Fitting a minibinder to a bacterial putative nucleic acid-binding protein

This site asks a binder to cover greasy side chains without stranding the charges beside them. On the target, a putative nucleic acid-binding protein from bacteria, helices display leucines, valines and alanines among glutamates, aspartates and arginines. Burying the first group is generally favorable, while burying the second costs energy unless a polar partner replaces the lost water.

Target sequence: MNIIVDTSIVLAVALEEPEKTAIVEHTSGADISAPEVLTFEIGNALSAMCRRRQLSPEQVLAVHTVTQQIPIRLLSIDITGALNIALKFNIYAYDAYFLECAHTHGHPLMTLDRRMREVAAEMGIEVLE

The starting design, a 63-residue minibinder: MEEREFEELKERFKRTGKATRSELEELELEQFERLIRAGIPEERRREARRDWYDERHGRRRDR

Modelled complex:
Amino acid sequence: MNIIVDTSIVLAVALEEPEKTAIVEHTSGADISAPEVLTFEIGNALSAMCRRRQLSPEQVLAVHTVTQQIPIRLLSIDITGALNIALKFNIYAYDAYFLECAHTHGHPLMTLDRRMREVAAEMGIEVLE
Amino acid sequence: MEEREFEELKERFKRTGKATRSELEELELEQFERLIRAGIPEERRREARRDWYDERHGRRRDR
């Protein structure tokens, strides 16, 4: 079983949030994939957390190391297809990249973002809990 | 890292947020997870991800 995860899933796991237990349970034995943009979004998120003084530099590096231990296959995306999704559903391009990835590869999507779950359902993408 | 050494690191990390890069390089995944849980209060971890989500979607949060 192949599952597309978005950045919210990876951050919840790496930050040891309460959702981690359910995420790990529901992804047990699955192959995890995400668009390549995931790696850049993780870096931006952690850097911003440090600039906001929410994490120290050492805490950022520890969390980042955990994100790198999650075995994730990185997939290319169709930028034009993603932009069409973003324009059609009036969502940010970053959300659309994950939706396009799941749609094009025919894989279910896991995300903590309610709006992404709604758009996925409208697109016929299976949404996992 | 040896468990005794790790416990000393964990207590310093919780108190100060500090660890050396050499120390971080010696940790196994389970030790990283324990370090994060011990060193960053749960509410701060949730606030950090929530603020990232809001900023990515163009929202502003006043503290």

All structures here were computed, and each reported effect rests on a prediction model's rating of the interface, with nothing measured. Every step made two substitutions in the binder and was compared with the running best, initially the starting design.

The first step was L29I/A48G. The binder's Leu29 lay against target Val66 and Gln69, and its Ala48 against target Met49 and Gln54. The pair was predicted to be harmful, and the model could not place the variant confidently. Glycine removes a packing methyl group and tends to destabilize helices, though isoleucine's different branching may also have mattered.

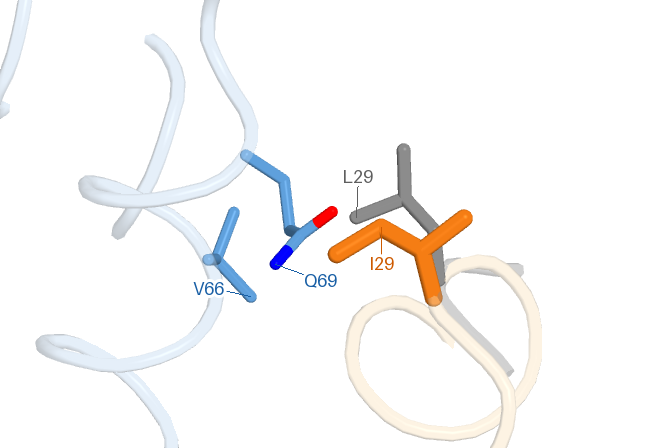
L29I near target Val66 and Gln69, with the old side chain in gray, the new one in orange and target residues in blue. Here and below, any dashes link polar atoms that lie close in one sampled model; the text goes by what most predictions agree on, which may be fewer bonds.

Next came R37A/W52F. Binder Arg37 formed a salt bridge with target Glu16, while Trp52 covered the target's Thr7, Leu11, Glu41 and Ala45. By the model, this variant was less likely to bind. Ala37 made no consistent contact, and Phe52 reached only Glu41 and Ala45. Both smaller side chains gave something up, so either could explain the decline.

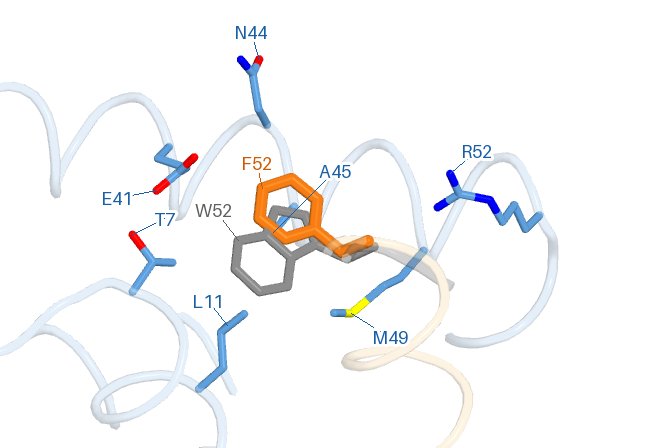
W52F among target Thr7, Leu11, Glu41 and Ala45.

F13K/R49H replaced binder Phe13, which rested on target Glu58 and Gln59, and Arg49, which touched target Leu11 and Ala12 and paired with Glu17. The prediction was that this was harmful. His49 hydrogen-bonded to Glu17 and met Ser8, Leu11 and Leu15, but Lys13 found no stable partner. Losing the phenyl ring or the salt bridge may have outweighed histidine's gains.

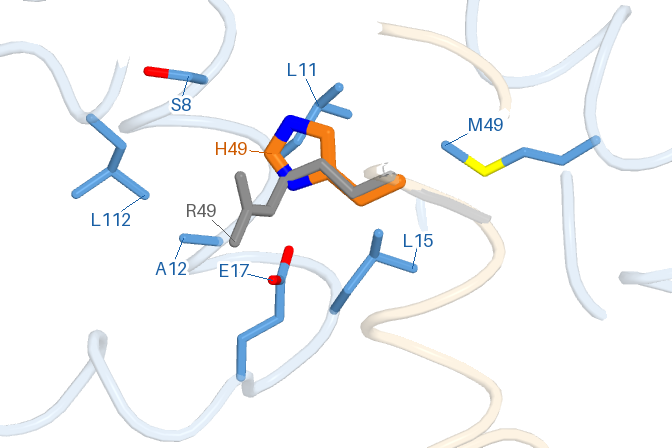
R49H beside target Ser8, Leu11, Leu15 and Glu17.

In I36E/D51F, the outgoing Ile36 sat among the target's Leu15, Glu16, Ala62, Val63 and Val66, and Asp51 hydrogen-bonded to target Gln54. Binding became far less likely, by the model, with no reliable arrangement of the chains. A carboxylate in a mostly nonpolar pocket is a plausible cause, although phenylalanine also removed a hydrogen-bonding group.

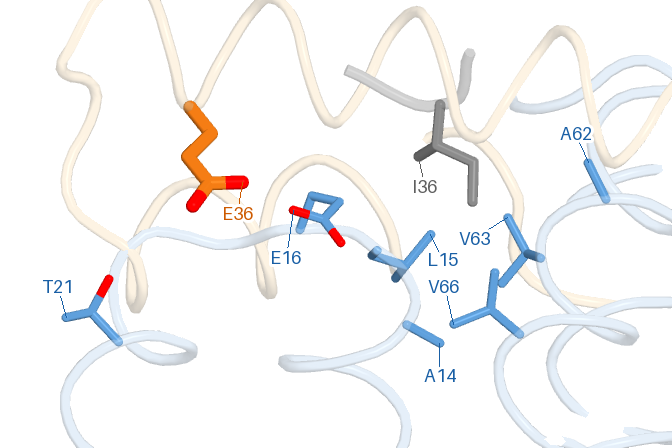
I36E laid onto the earlier design's pose, near target Leu15, Ala62, Val63 and Val66.

I40Q/Y53R changed binder Ile40, a loop residue against target Leu55 and Gln59, and Tyr53, which touched and hydrogen-bonded to target Asp113. This was predicted to be very harmful, and the binder's placement became uncertain. Arginine might seem a natural partner for aspartate, but the pair probably cost too much nonpolar and aromatic packing.

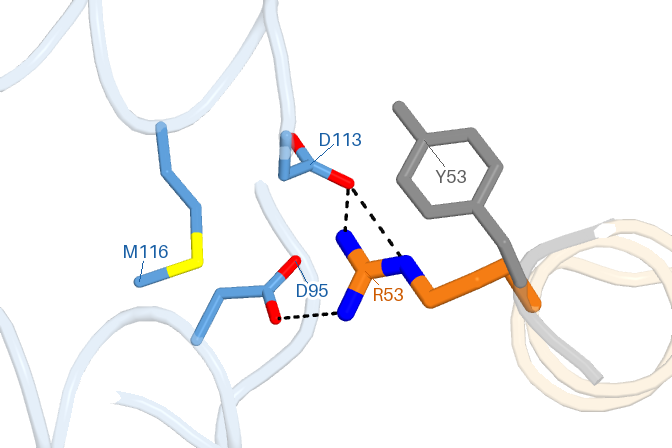
Y53R near target Asp95 and Asp113.

F13E/K18R returned to the binder's Phe13, on target Glu58 and Gln59, and included Lys18, which only grazed Glu58. The model rated the variant much less likely to bind and offered no trustworthy complex. Both replacements of Phe13 traded a ring for a charge, and glutamate may have added repulsion from Glu58.

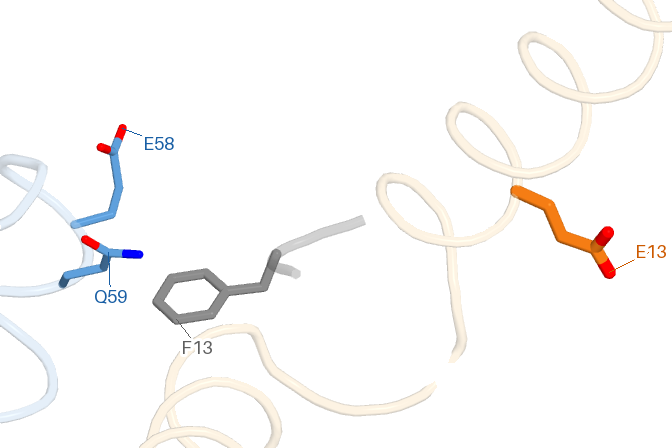
F13E laid onto the earlier design's pose, beside target Glu58 and Gln59.

R37H/E55P altered two salt-bridging residues, binder Arg37 opposite target Glu16 and binder Glu55 opposite target Arg52. The predicted harm was large, leaving no convincing docked structure. Histidine is shorter than arginine and mostly neutral, and proline disrupts helical hydrogen bonding, so both bridges and the helix itself may have suffered.

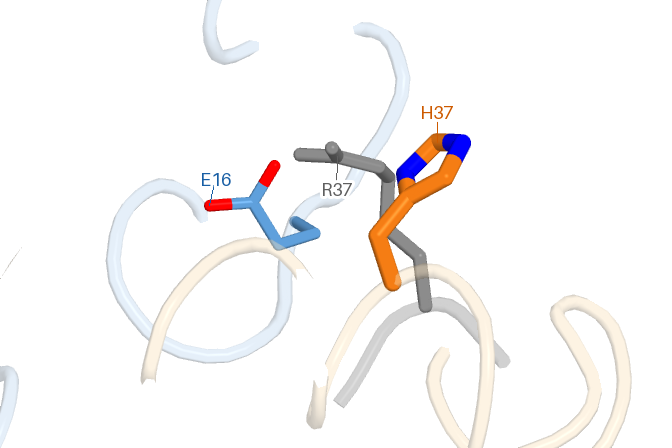
R37H next to target Glu16.

F32S/E33F involved neighbors on the binder's third helix. Phe32 covered target Ala62, Thr65 and Val66, while Glu33 paired with target Lys20 but sat near the like-charged Glu16. Together the substitutions were predicted to be strongly harmful, and no dependable complex emerged. Moving the ring along by one position presumably uncovered a greasy patch and pointed it at charges instead.

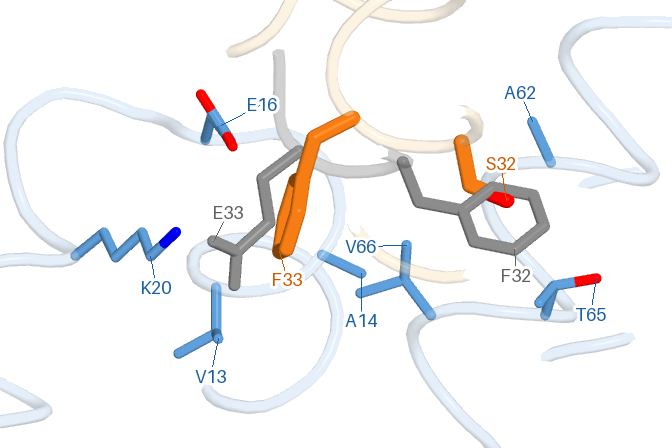
E33F and F32S with target Glu16, Lys20, Ala62, Thr65 and Val66.

E42D/R46K kept both charges, at binder Glu42, which touched target Pro18, and Arg46, which brushed target Glu17. The variant was far less likely to bind, by the model, which could not settle on a placement. Those sparse contacts do not explain so large an effect.

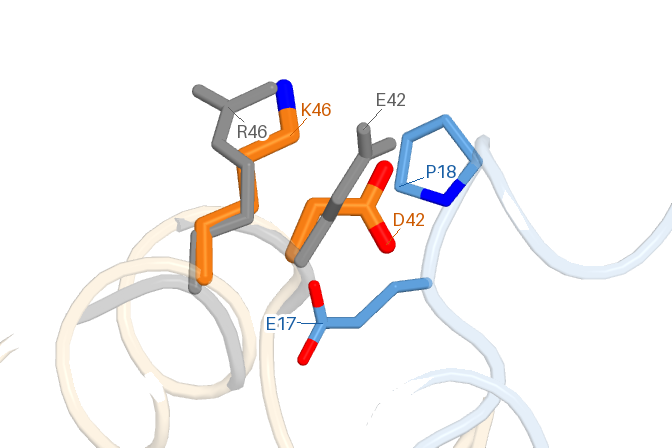
R46K and E42D near target Glu17 and Pro18.

E47Q/R49Y changed binder Glu47, in marginal contact with target Gln54, and Arg49, which lay on target Leu11 and Ala12 and bridged to Glu17. This pair was predicted to be helpful and became the running best. Gln47 stayed peripheral, while Tyr49 packed against Leu11, Ala12, Leu15 and Glu17 and hydrogen-bonded to the backbone of target Ser8. A ring plausibly suited this partly greasy surface better than a charge did, though Gln47 may have contributed.

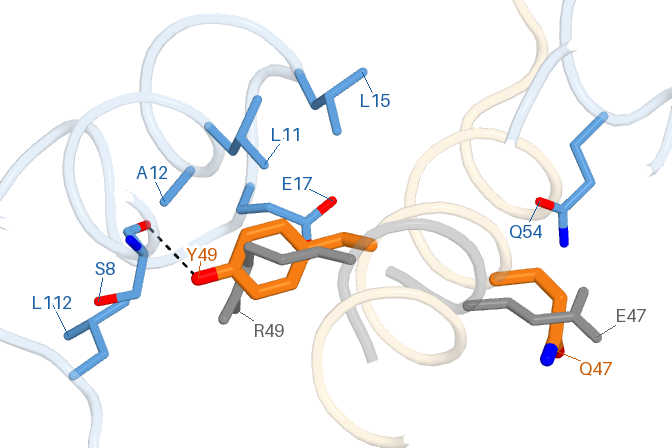
R49Y and E47Q with target Ser8, Leu11, Leu15, Glu17 and Gln54.

On that new background, A19L/A48V enlarged binder Ala19, which skimmed target Glu58, and Ala48, which met target Met49 and Gln54. By the model, binding was less likely. Leu19 remained marginal and Val48 added target Leu55, but binder Gly17 lost its backbone hydrogen bond to target Ser56, and binder Arg44 its packing on Gln54. The extra bulk may have nudged the chains apart.

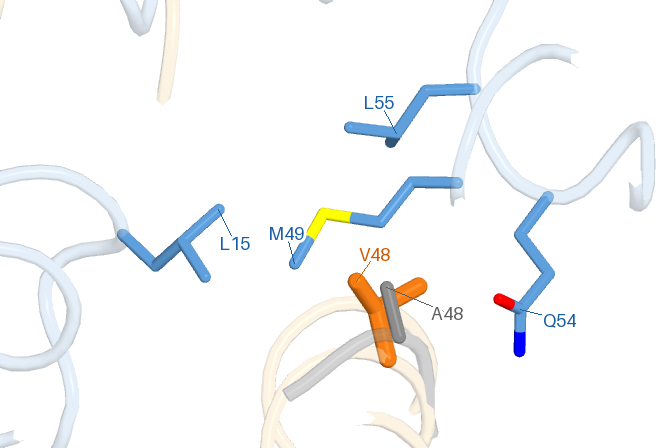
A48V among target Met49, Gln54 and Leu55.

R44Q/R59L removed two binder arginines, Arg44 on target Gln54 and Arg59 on target Tyr92. The change was predicted to be harmless, with no clear gain, so it was not carried forward. Gln44 hydrogen-bonded to the target's Gln54 backbone and to its Gln59, whereas binder Leu59 made no lasting contact. The gain and loss may have cancelled, or both may have mattered little.

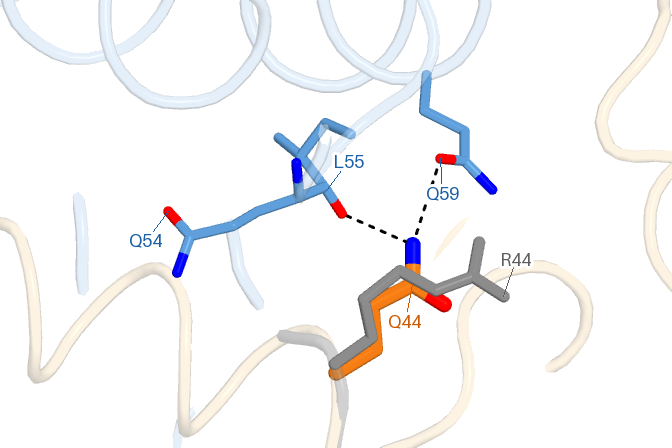
R44Q near target Gln54, Leu55 and Gln59.

A19R/A48L revisited the binder alanines, Ala19 at the fringe of target Glu58 and Ala48 against target Met49 and Gln54. The model predicted severe harm and could not dock the variant with confidence. Leucine may have overfilled a tight space, although Arg19 could share the blame.

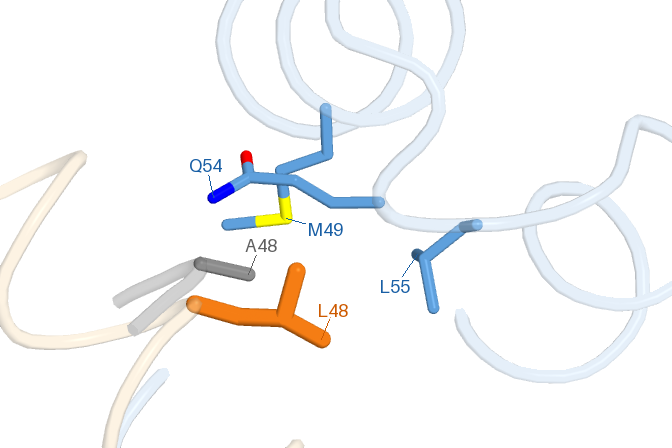
A48L beside target Met49, Gln54 and Leu55.

In R46D/A48K, binder Arg46 had been resting on target Pro18, and Ala48 still faced Met49 and Gln54. This variant was much less likely to bind, by the model, and its position was unresolved. Aspartate could repel target Glu17, and lysine could crowd the interface. Every replacement of Ala48, smaller or larger, had accompanied a decline, suggesting a close fit, though none was tested alone.

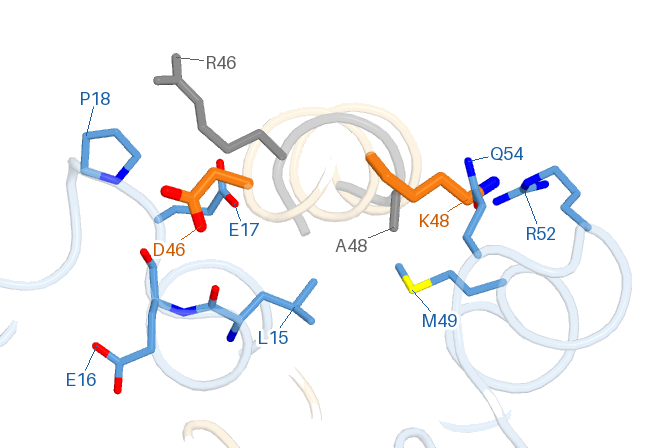
A48K and R46D laid onto the earlier design's pose, near target Glu17, Pro18, Met49 and Gln54.

F32L/Y49F exchanged binder Phe32, over target Ala62, Thr65 and Val66, and Tyr49, on the Leu11 patch with its hydrogen bond to target Ser8. The model predicted a helpful effect, making this the running best. Leu32 kept Thr65 and Val66, and Phe49 lost the hydrogen bond but added packing on target Ser8 and Leu112. Binder Leu24 also reached target Leu61 and Ala62, perhaps because the smaller Leu32 let the surfaces settle together.

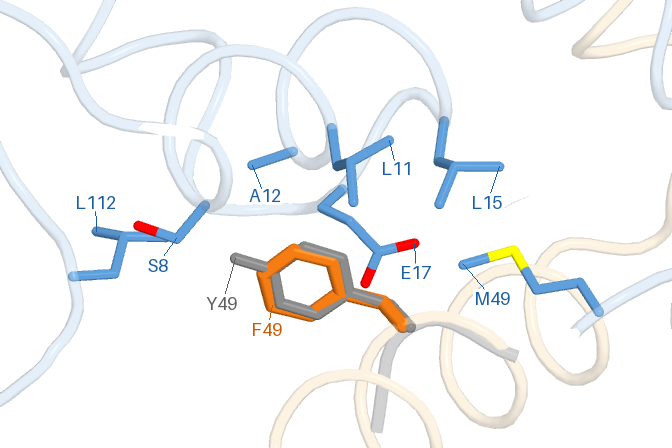
Y49F among target Ser8, Leu11, Leu15 and Leu112.

L32N/Y53F followed, at binder Leu32, on target Thr65 and Val66, and Tyr53, on target Asp113. It was predicted to be very harmful. Asn32 swapped its packing for a hydrogen bond to target Gln69, and Phe53 touched target Ser8, Leu112 and Asp113. Binder Phe13 lost its contacts too. As with serine earlier, a polar residue at 32 seemed a poor cover for Val66, though the missing tyrosine hydroxyl may also have counted.

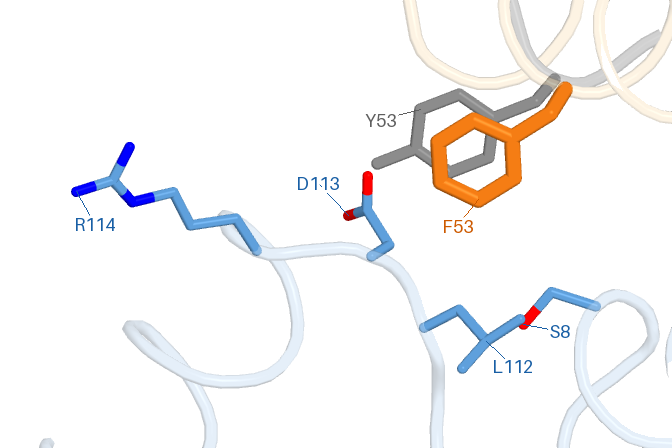
Y53F near target Ser8, Leu112 and Asp113.

L24I/F49A changed binder Leu24, on target Leu61 and Ala62, and Phe49, spread across target Ser8, Leu11, Ala12, Leu15, Glu17 and Leu112. The resulting design was less likely to bind, by the model. Ile24 kept its partners and added target Thr65, but Ala49 touched only Glu17. The vacated nonpolar patch was the likelier cause.

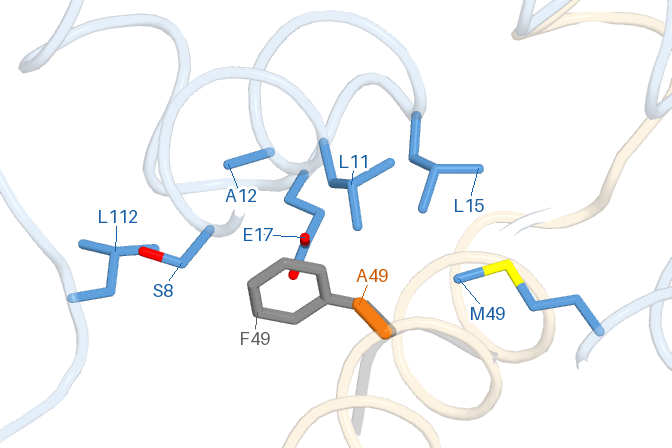
F49A with target Leu11, Ala12, Leu15 and Glu17.

E33Q/F49Y replaced binder Glu33, between target Lys20 and Glu16, and Phe49, on that same broad patch. The pair was predicted to be helpful and became the running best. Gln33 gave up the Lys20 salt bridge but touched Glu16 without a like charge. Tyr49 regained the hydrogen bond to the target's Ser8 backbone and kept most of the packing. Less repulsion, the restored bond or both could account for the gain.

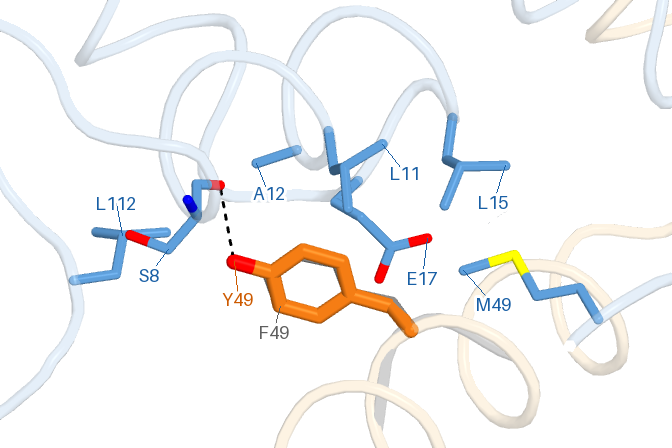
F49Y beside target Ser8, Leu11, Leu15 and Glu17.

That design was the best overall, carrying F32L/E33Q/E47Q/R49Y relative to the start. By the model, it was far more likely to bind than the starting design, and its interface was confidently predicted.

Final sequence: MEEREFEELKERFKRTGKATRSELEELELEQLQRLIRAGIPEERRRQAYRDWYDERHGRRRDR

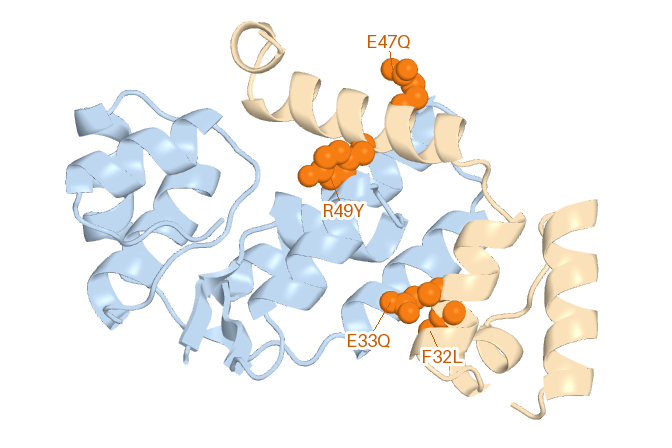
The whole final complex, with the target in pale blue, the binder in pale orange and side chains that differ from the start as orange spheres.

Since substitutions came in pairs, the lessons for single positions are inferences. The predictions favor an aromatic ring at binder position 49 over target Leu11, Ala12 and Leu15, with tyrosine also able to bond to the Ser8 backbone. They favor nonpolar side chains at binder 32 and 36, leucine and isoleucine here, over the target's Val66 region. Binder Phe13, Ile40, Trp52 and Tyr53 appear worth keeping for their packing, and Ala48 for its size.

Around those residues, the predictions favor keeping binder Arg37 against target Glu16 and binder Glu55 against target Arg52, and they accept neutral glutamine at binder 33 and 47. They disfavor polar or charged groups at binder 32 and 36, charges at 13, shrinking the side chains at 49 or 52, extra bulk at 48, and glycine or proline in the binder's long fourth helix.